Side-chain chemistry at a nanobody interface with a Halorhodospira Hpt protein

A surface that mixes oily and charged side chains sets a binder two tasks: it must cover the nonpolar groups while finding partners for any polar groups it removes from water. The mostly helical site considered here, on the Hpt protein from Halorhodospira, is such a surface, and the binder is a 124-residue nanobody. All structures and binding effects described here come from computation rather than experiment.

The target sequence is: MSDRPVIDLEELLDNIGRDEQLADMLLERIQQDLPVRLATLRDALDRGDPEAAHQVSHPIKGALASVRAVEARECARNLDDAARTGDLATARACLPGLEQAAERLEAAIKARRARTS

The starting nanobody is: QVQLVESGGGLVQAGGSLRLSCAASGRTSSSFVMGWFRRAPGKEREFVATIIWDSGYTFYTDSVKGRFTISRDHAKNTVSLQMNSLRPEDTAVYYCAAMSIYLVNRPNAEAGYWGQGTRVTVSA

Co-folded model of the target and the binder:
Amino acid sequence: MSDRPVIDLEELLDNIGRDEQLADMLLERIQQDLPVRLATLRDALDRGDPEAAHQVSHPIKGALASVRAVEARECARNLDDAARTGDLATARACLPGLEQAAERLEAAIKARRARTS
Amino acid sequence: QVQLVESGGGLVQAGGSLRLSCAASGRTSSSFVMGWFRRAPGKEREFVATIIWDSGYTFYTDSVKGRFTISRDHAKNTVSLQMNSLRPEDTAVYYCAAMSIYLVNRPNAEAGYWGQGTRVTVSA
């Protein structure tokens, strides 16, 4: 499981007609969006508001799925499932893993941009 | 929040052209994309073309590249699809959609907003 790439780039490209410019635009957009959304998610969990957490985590899961961020999507799915059912303890426990996966995602996006510039 | 109204469909002979238009009303943001999907008789809805509203970047399904052109008009808040060299296989109901950029190319993607559809029939 941990041996999977941070971004399944071949699957991402296949899903968008192998349009590399579009792939890079999607990756840049999530790089810009994700930190703000994670801060909002942390705030909702800190307040003990699982419904608010779900309203943030569900779109995060969808965005990560669309860019094929394998580990981060799975972390977001686990957190989202817990938030949806009101399981605040599990949702809070999932957050550090999601944040770490998001850091690895950001690093992978930066490394890709450095190679393709 | 966003309402979409399509126009421009009709009957045309193979090799002909049509121009579809979609007017958006309500709140639109730079983080949305707009595009066209179509449903042929007996088939599932499929992606045709999208445009990223803020950048103007376009993306097309392979079967329409070189024949269809998507464009936007900021002043009228509209998106258009110019369809040239039409074939009988292009016969479908064409739907305008507005969606999150992250949903632009997913099969059977759930767009946030859909129009009612406009029928295009291409006769042999």

Residues are numbered sequentially along each chain, not by an antibody scheme. Mutations are always in the nanobody, whose binding loops are CDR1, CDR2 and CDR3. Each variant is made from and compared with the incumbent, the best design so far.

The first variant changes phenylalanine 59 to tyrosine in CDR2. The starting design has no reliable placement on the target, so its contacts are unknown. Predicted binding is essentially unchanged, and the start remains the incumbent. With the added hydroxyl, the placement is still uncertain.

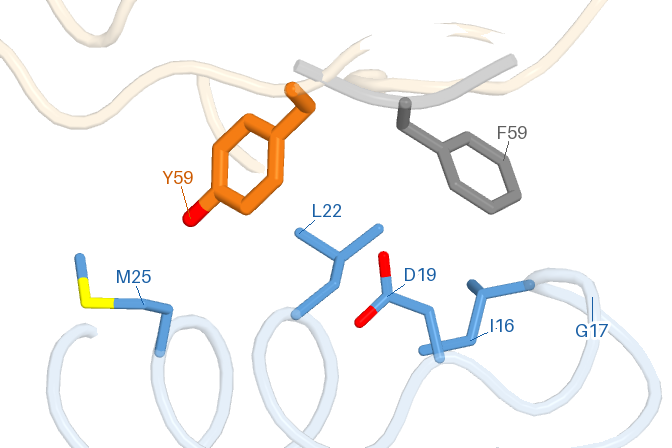
Phenylalanine 59 to tyrosine, with the old side chain gray, the new one orange, and target residues including Ile16, Asp19 and Leu22 blue. In every panel, a dashed line is a polar contact in that particular model; the text follows the consensus of the predictions, so the two can differ.

Methionine 99 to leucine and valine 104 to isoleucine come together in CDR3, again without known prior contacts. The pair is expected to help, and this variant becomes the incumbent. Ile104 rests against target Leu22, while Leu99 has no consistent target partner. Better nonpolar contact is a plausible reason, but neither mutation is tested alone.

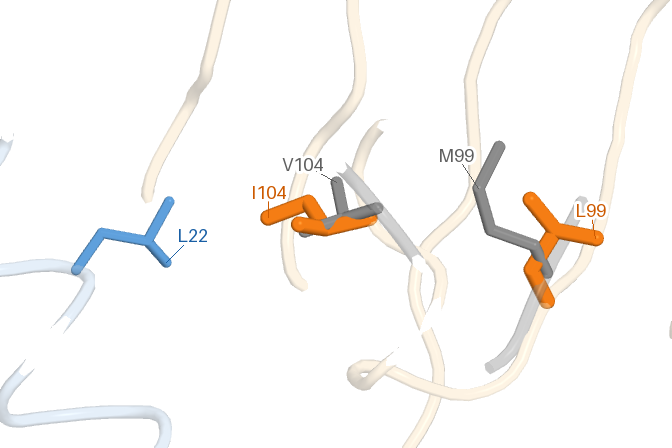
Methionine 99 to leucine and valine 104 to isoleucine, with target Leu22.

Alanine 111 to aspartate replaces a CDR3 residue that makes no lasting contact with the target. The modelled interface improves greatly, and the mutation is carried forward. Asp111 only grazes target His58 in this model. A carboxylate may suit that histidine, although so slight a contact does not explain so large a gain.

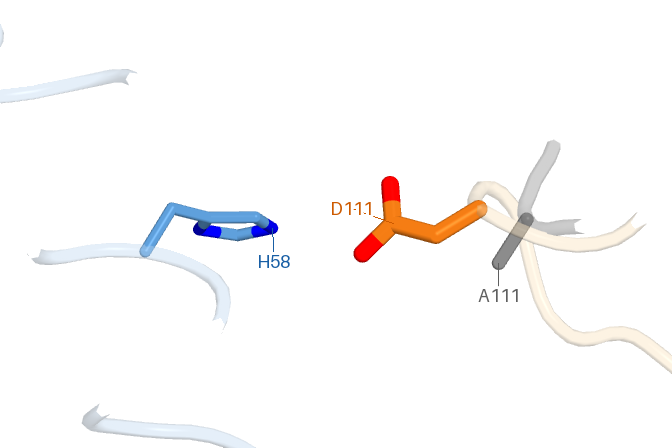
Alanine 111 to aspartate, with target His58.

Leucine 103 to aspartate alters a CDR3 residue that brushes target Ser66. This variant scores above the incumbent and replaces it. Asp103 meets Ser66 just as lightly, so the contacts offer no explanation. Perhaps a position that the target hardly covers is better served by a readily hydrated side chain.

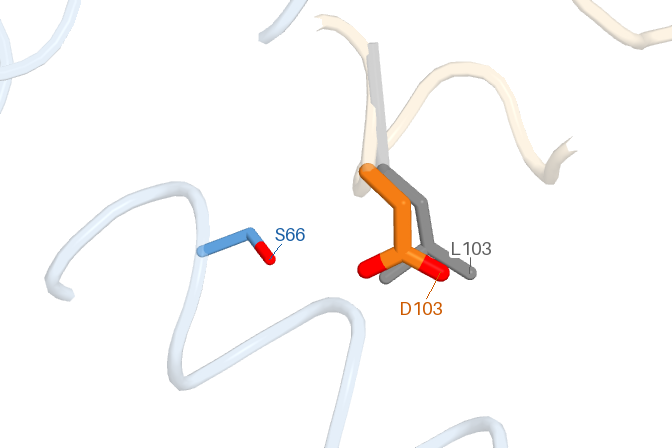
Leucine 103 to aspartate, with target Ser66.

Serine 31 to threonine in CDR1 is combined with tyrosine 57 to arginine in CDR2. Ser31 scarcely reaches target Arg29, whereas Tyr57 hydrogen bonds to target Asp19 and lies against Gln21, Leu22 and Met25 on the adjoining helix. The pair is predicted to weaken binding severely and is discarded. No dependable placement remains. Losing the tyrosine's contacts is the likelier cause, though this variant cannot separate the mutations.

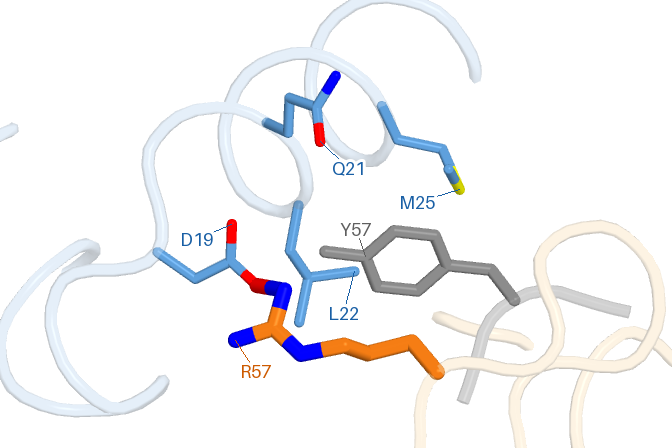
Tyrosine 57 to arginine, with target Asp19, Gln21, Leu22 and Met25.

Isoleucine 101 to tryptophan enlarges a CDR3 side chain that sits against target Leu26 and Arg29. The variant scores far below the incumbent. Trp101 keeps those partners and reaches target Met25, but nanobody Ile52 loses its own contact with that methionine. The bulky indole may therefore gain its reach by displacing existing packing.

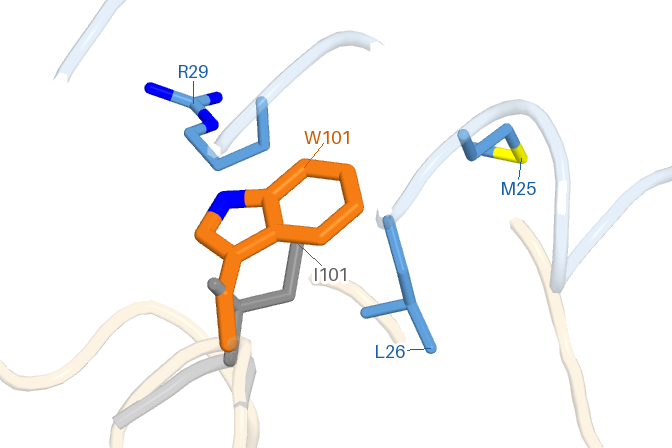
Isoleucine 101 to tryptophan, with target Met25, Leu26 and Arg29.

Isoleucine 104 to leucine moves the branch point of a side chain that touches target Leu22. Predicted binding hardly shifts, so isoleucine stays. Leu104 contacts both Leu22 and Leu26 of the target, suggesting that either isomer serves this nonpolar patch and that the extra contact adds little.

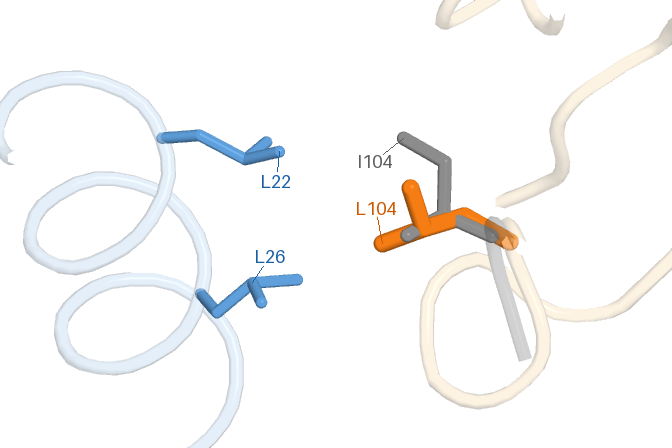
Isoleucine 104 to leucine, with target Leu22 and Leu26.

Tyrosine 57 to arginine now appears alone, replacing the phenol that spans target Asp19, Gln21, Leu22 and Met25. It is expected to hurt badly and is not kept. Arg57 forms a salt bridge with Asp19, but the ring's packing disappears. Elsewhere in the nanobody, Phe59 loses target Ile16 and Asn105 loses its bond to the target Asn15 backbone, although Ile101 gains target Met25. A charge pair apparently cannot replace a ring seated on the helix.

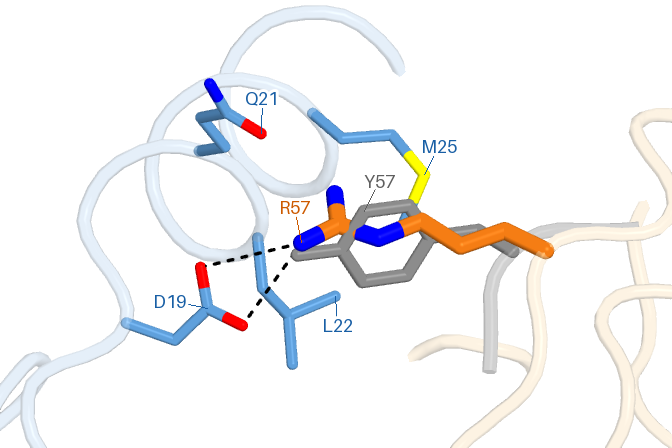
Tyrosine 57 to arginine, with target Asp19, Gln21, Leu22 and Met25.

Tyrosine 102 to asparagine shortens a CDR3 residue that nestles among target Arg29, Ile30, Ala63 and Val67. The tyrosine also hydrogen bonds to target Asp33 and the backbone of Arg29 and Ile30, while its own backbone bonds to target Ser66. The modelled interface deteriorates sharply, and the incumbent stands. The variant cannot be placed with confidence, probably because asparagine lacks the bulk and reach to satisfy these partners together.

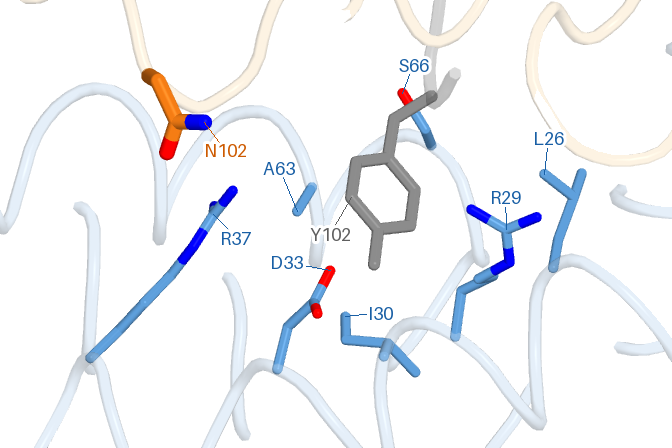
Tyrosine 102 to asparagine, overlaid on the earlier design's pose, with target residues including Arg29, Ile30 and Asp33.

Another variant pairs tyrosine 57 to arginine with isoleucine 104 to tyrosine. Both original residues touch target Leu22, and Tyr57 also engages target Asp19, Gln21 and Met25. The combination is predicted to impair binding greatly and is set aside. Its placement is uncertain, and since Arg57 alone is damaging, the effect of Tyr104 is unresolved.

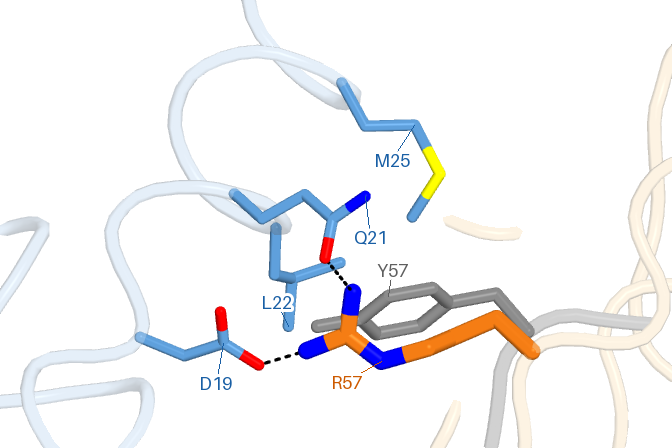
Tyrosine 57 to arginine, with target Asp19, Gln21, Leu22 and Met25.

Tyrosine 102 to leucine puts an aliphatic group where the phenol bonds to target Asp33 and contacts target Ile30, Ala63 and Val67. This variant scores far below the incumbent and has no trustworthy placement. Hydrophobicity alone seems insufficient here, as leucine offers neither a flat ring nor a hydrogen-bonding tip.

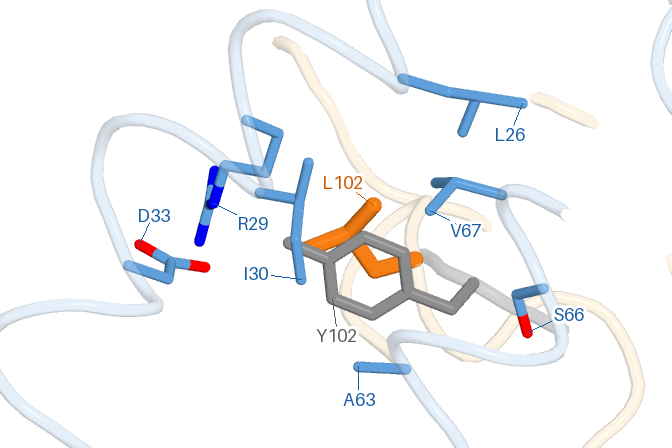
Tyrosine 102 to leucine, with target residues including Ile30, Asp33, Ala63 and Val67.

Asparagine 105 to valine changes a CDR3 residue that hydrogen bonds to the backbone of target Asn15. Binding is predicted to weaken markedly, so asparagine is retained. Val105 only skims target Asn15 and Ile16, while nanobody Phe59 gains contact with target Asp19. The likely cost is the hydrogen bond, which valine's side chain cannot supply.

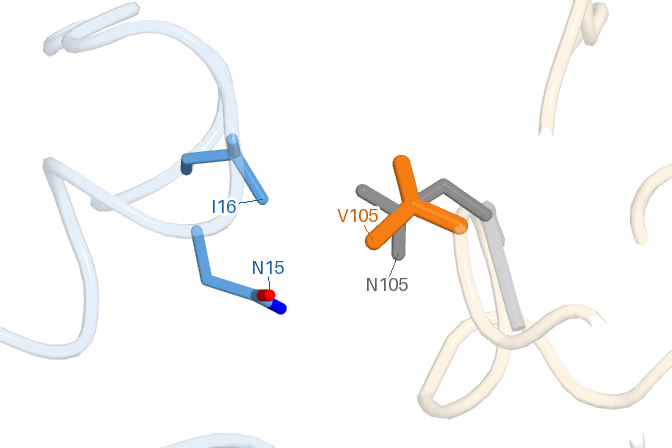
Asparagine 105 to valine, with target Asn15 and Ile16.

Aspartate 54 to glutamine in CDR2 accompanies isoleucine 101 to asparagine. Asp54 forms a salt bridge with target Arg29, and Ile101 leans on that arginine and on target Leu26. Together the mutations are expected to hurt severely, and neither is kept. No reliable arrangement emerges. Removing both charge pairing and nonpolar cover around Arg29 could explain this, but their shares are unknown.

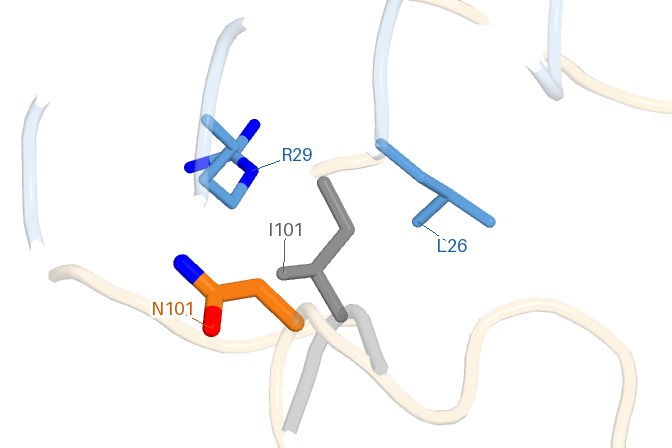
Isoleucine 101 to asparagine, with target Leu26 and Arg29.

Tyrosine 57 to arginine is next joined by glutamate 110 to leucine in CDR3. Tyr57 bonds to target Asp19 and covers the neighbouring helix, while Glu110 hydrogen bonds to target His58. The modelled interface deteriorates greatly, leaving the incumbent in place. Arg57 only brushes that helix, and Leu110 finds no steady partner. Nanobody Phe59 and Ile101 gain target Met25, and nanobody Arg106 bonds to target Ser66, but Ile101 loses target Leu26 and Tyr102 loses target Val67. Arg57 could account for the decline by itself.

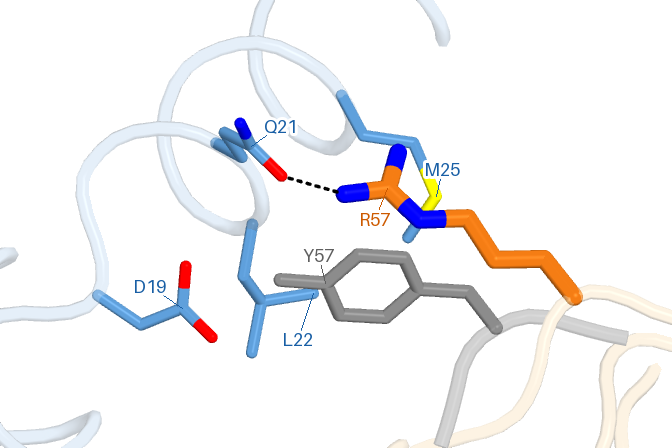
Tyrosine 57 to arginine, with target Asp19, Gln21, Leu22 and Met25.

Tyrosine 102 to leucine is combined with asparagine 105 to histidine, altering both the ring beside target Ile30 and Asp33 and the partner of the target Asn15 backbone. The variant scores far below the incumbent and cannot be positioned reliably. Leu102 alone behaves similarly, so little can be inferred about His105.

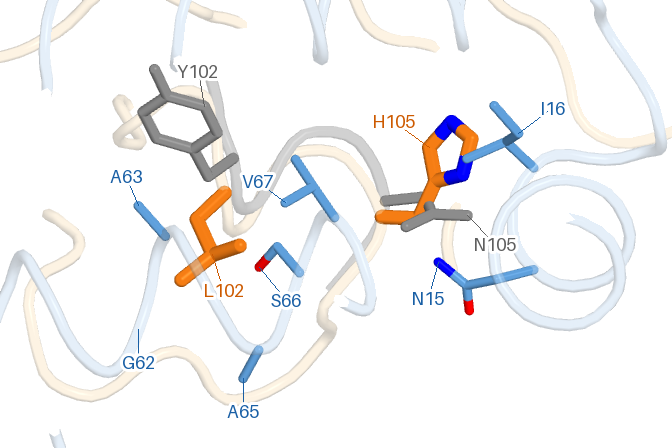
Tyrosine 102 to leucine and asparagine 105 to histidine, overlaid on the earlier design's pose, with target residues including Asn15, Ala63 and Val67.

Serine 55 to threonine adds a methyl group to a CDR2 residue in glancing contact with target Met25. The predicted effect is neutral, and serine stays. Thr55 sits more fully against the methionine, but that contact appears to be worth little.

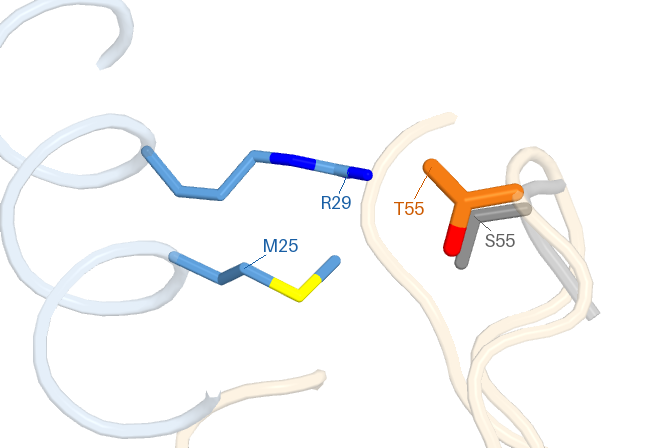
Serine 55 to threonine, with target Met25 and Arg29.

Glutamate 110 to serine shortens a side chain that hydrogen bonds to target His58. The variant scores about level with the incumbent and is not adopted. Ser110 makes no persistent target contact, so the bond seems dispensable, perhaps because nanobody Asp111 also engages His58.

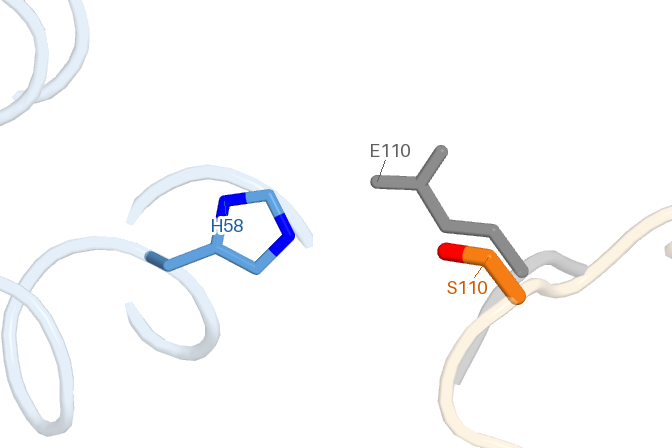
Glutamate 110 to serine, with target His58.

Tyrosine 57 to phenylalanine removes the hydroxyl from the residue that bonds to target Asp19 and rests on target Gln21, Leu22 and Met25. It is predicted to impair binding severely, and tyrosine is retained. Phe57 preserves the packing but loses the bond, and nanobody Tyr102 no longer lies against target Arg29 or bonds to its backbone. The hydroxyl may thus help align the wider interface, and the arginine result suggests that the ring is needed too.

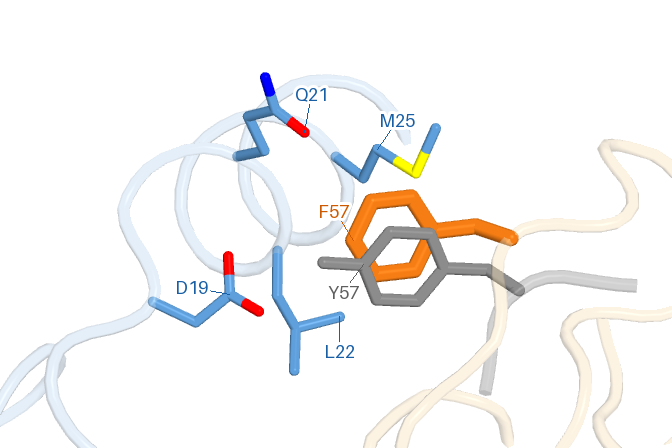
Tyrosine 57 to phenylalanine, with target Asp19, Gln21, Leu22 and Met25.

The best design overall is the fourth variant, carrying methionine 99 to leucine, leucine 103 to aspartate, valine 104 to isoleucine and alanine 111 to aspartate. It scores far above the start and has a confidently predicted interface, in which Asp111 hydrogen bonds to target His58.

Its sequence is: QVQLVESGGGLVQAGGSLRLSCAASGRTSSSFVMGWFRRAPGKEREFVATIIWDSGYTFYTDSVKGRFTISRDHAKNTVSLQMNSLRPEDTAVYYCAALSIYDINRPNAEDGYWGQGTRVTVSA

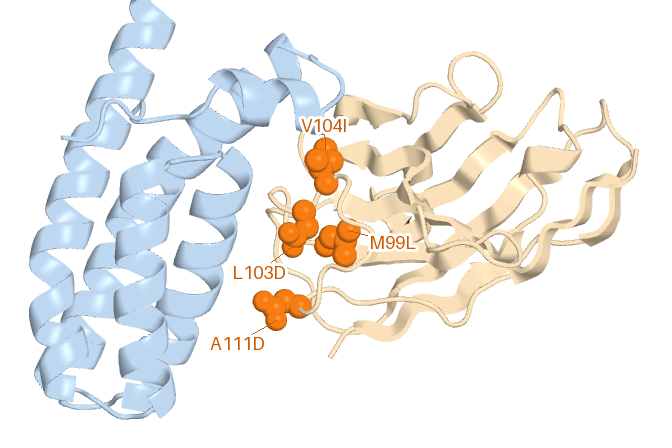
The whole final complex, with the target pale blue, the nanobody pale orange, and side chains that differ from the start as orange spheres.

The predictions favor a binder built around tyrosines that combine packing with hydrogen bonding: Tyr57 at target Asp19, Leu22 and Met25, and Tyr102 among target Arg29, Ile30, Asp33, Ala63 and Val67. Around them, they favor medium-sized aliphatic residues, with isoleucine at 101 against target Leu26 and isoleucine or leucine at 104 against target Leu22, supported in the model by nanobody Ile52 and Phe59. The preferred polar residues are Asn105 for the target Asn15 backbone, Asp111 near target His58, and aspartate rather than leucine at 103. Nanobody Asp54 pairs with target Arg29, though its contribution is not isolated, and positions 55 and 110 allow some latitude. The changes to avoid are arginine or phenylalanine at 57, smaller nonaromatic residues at 102, tryptophan at 101 and valine at 105.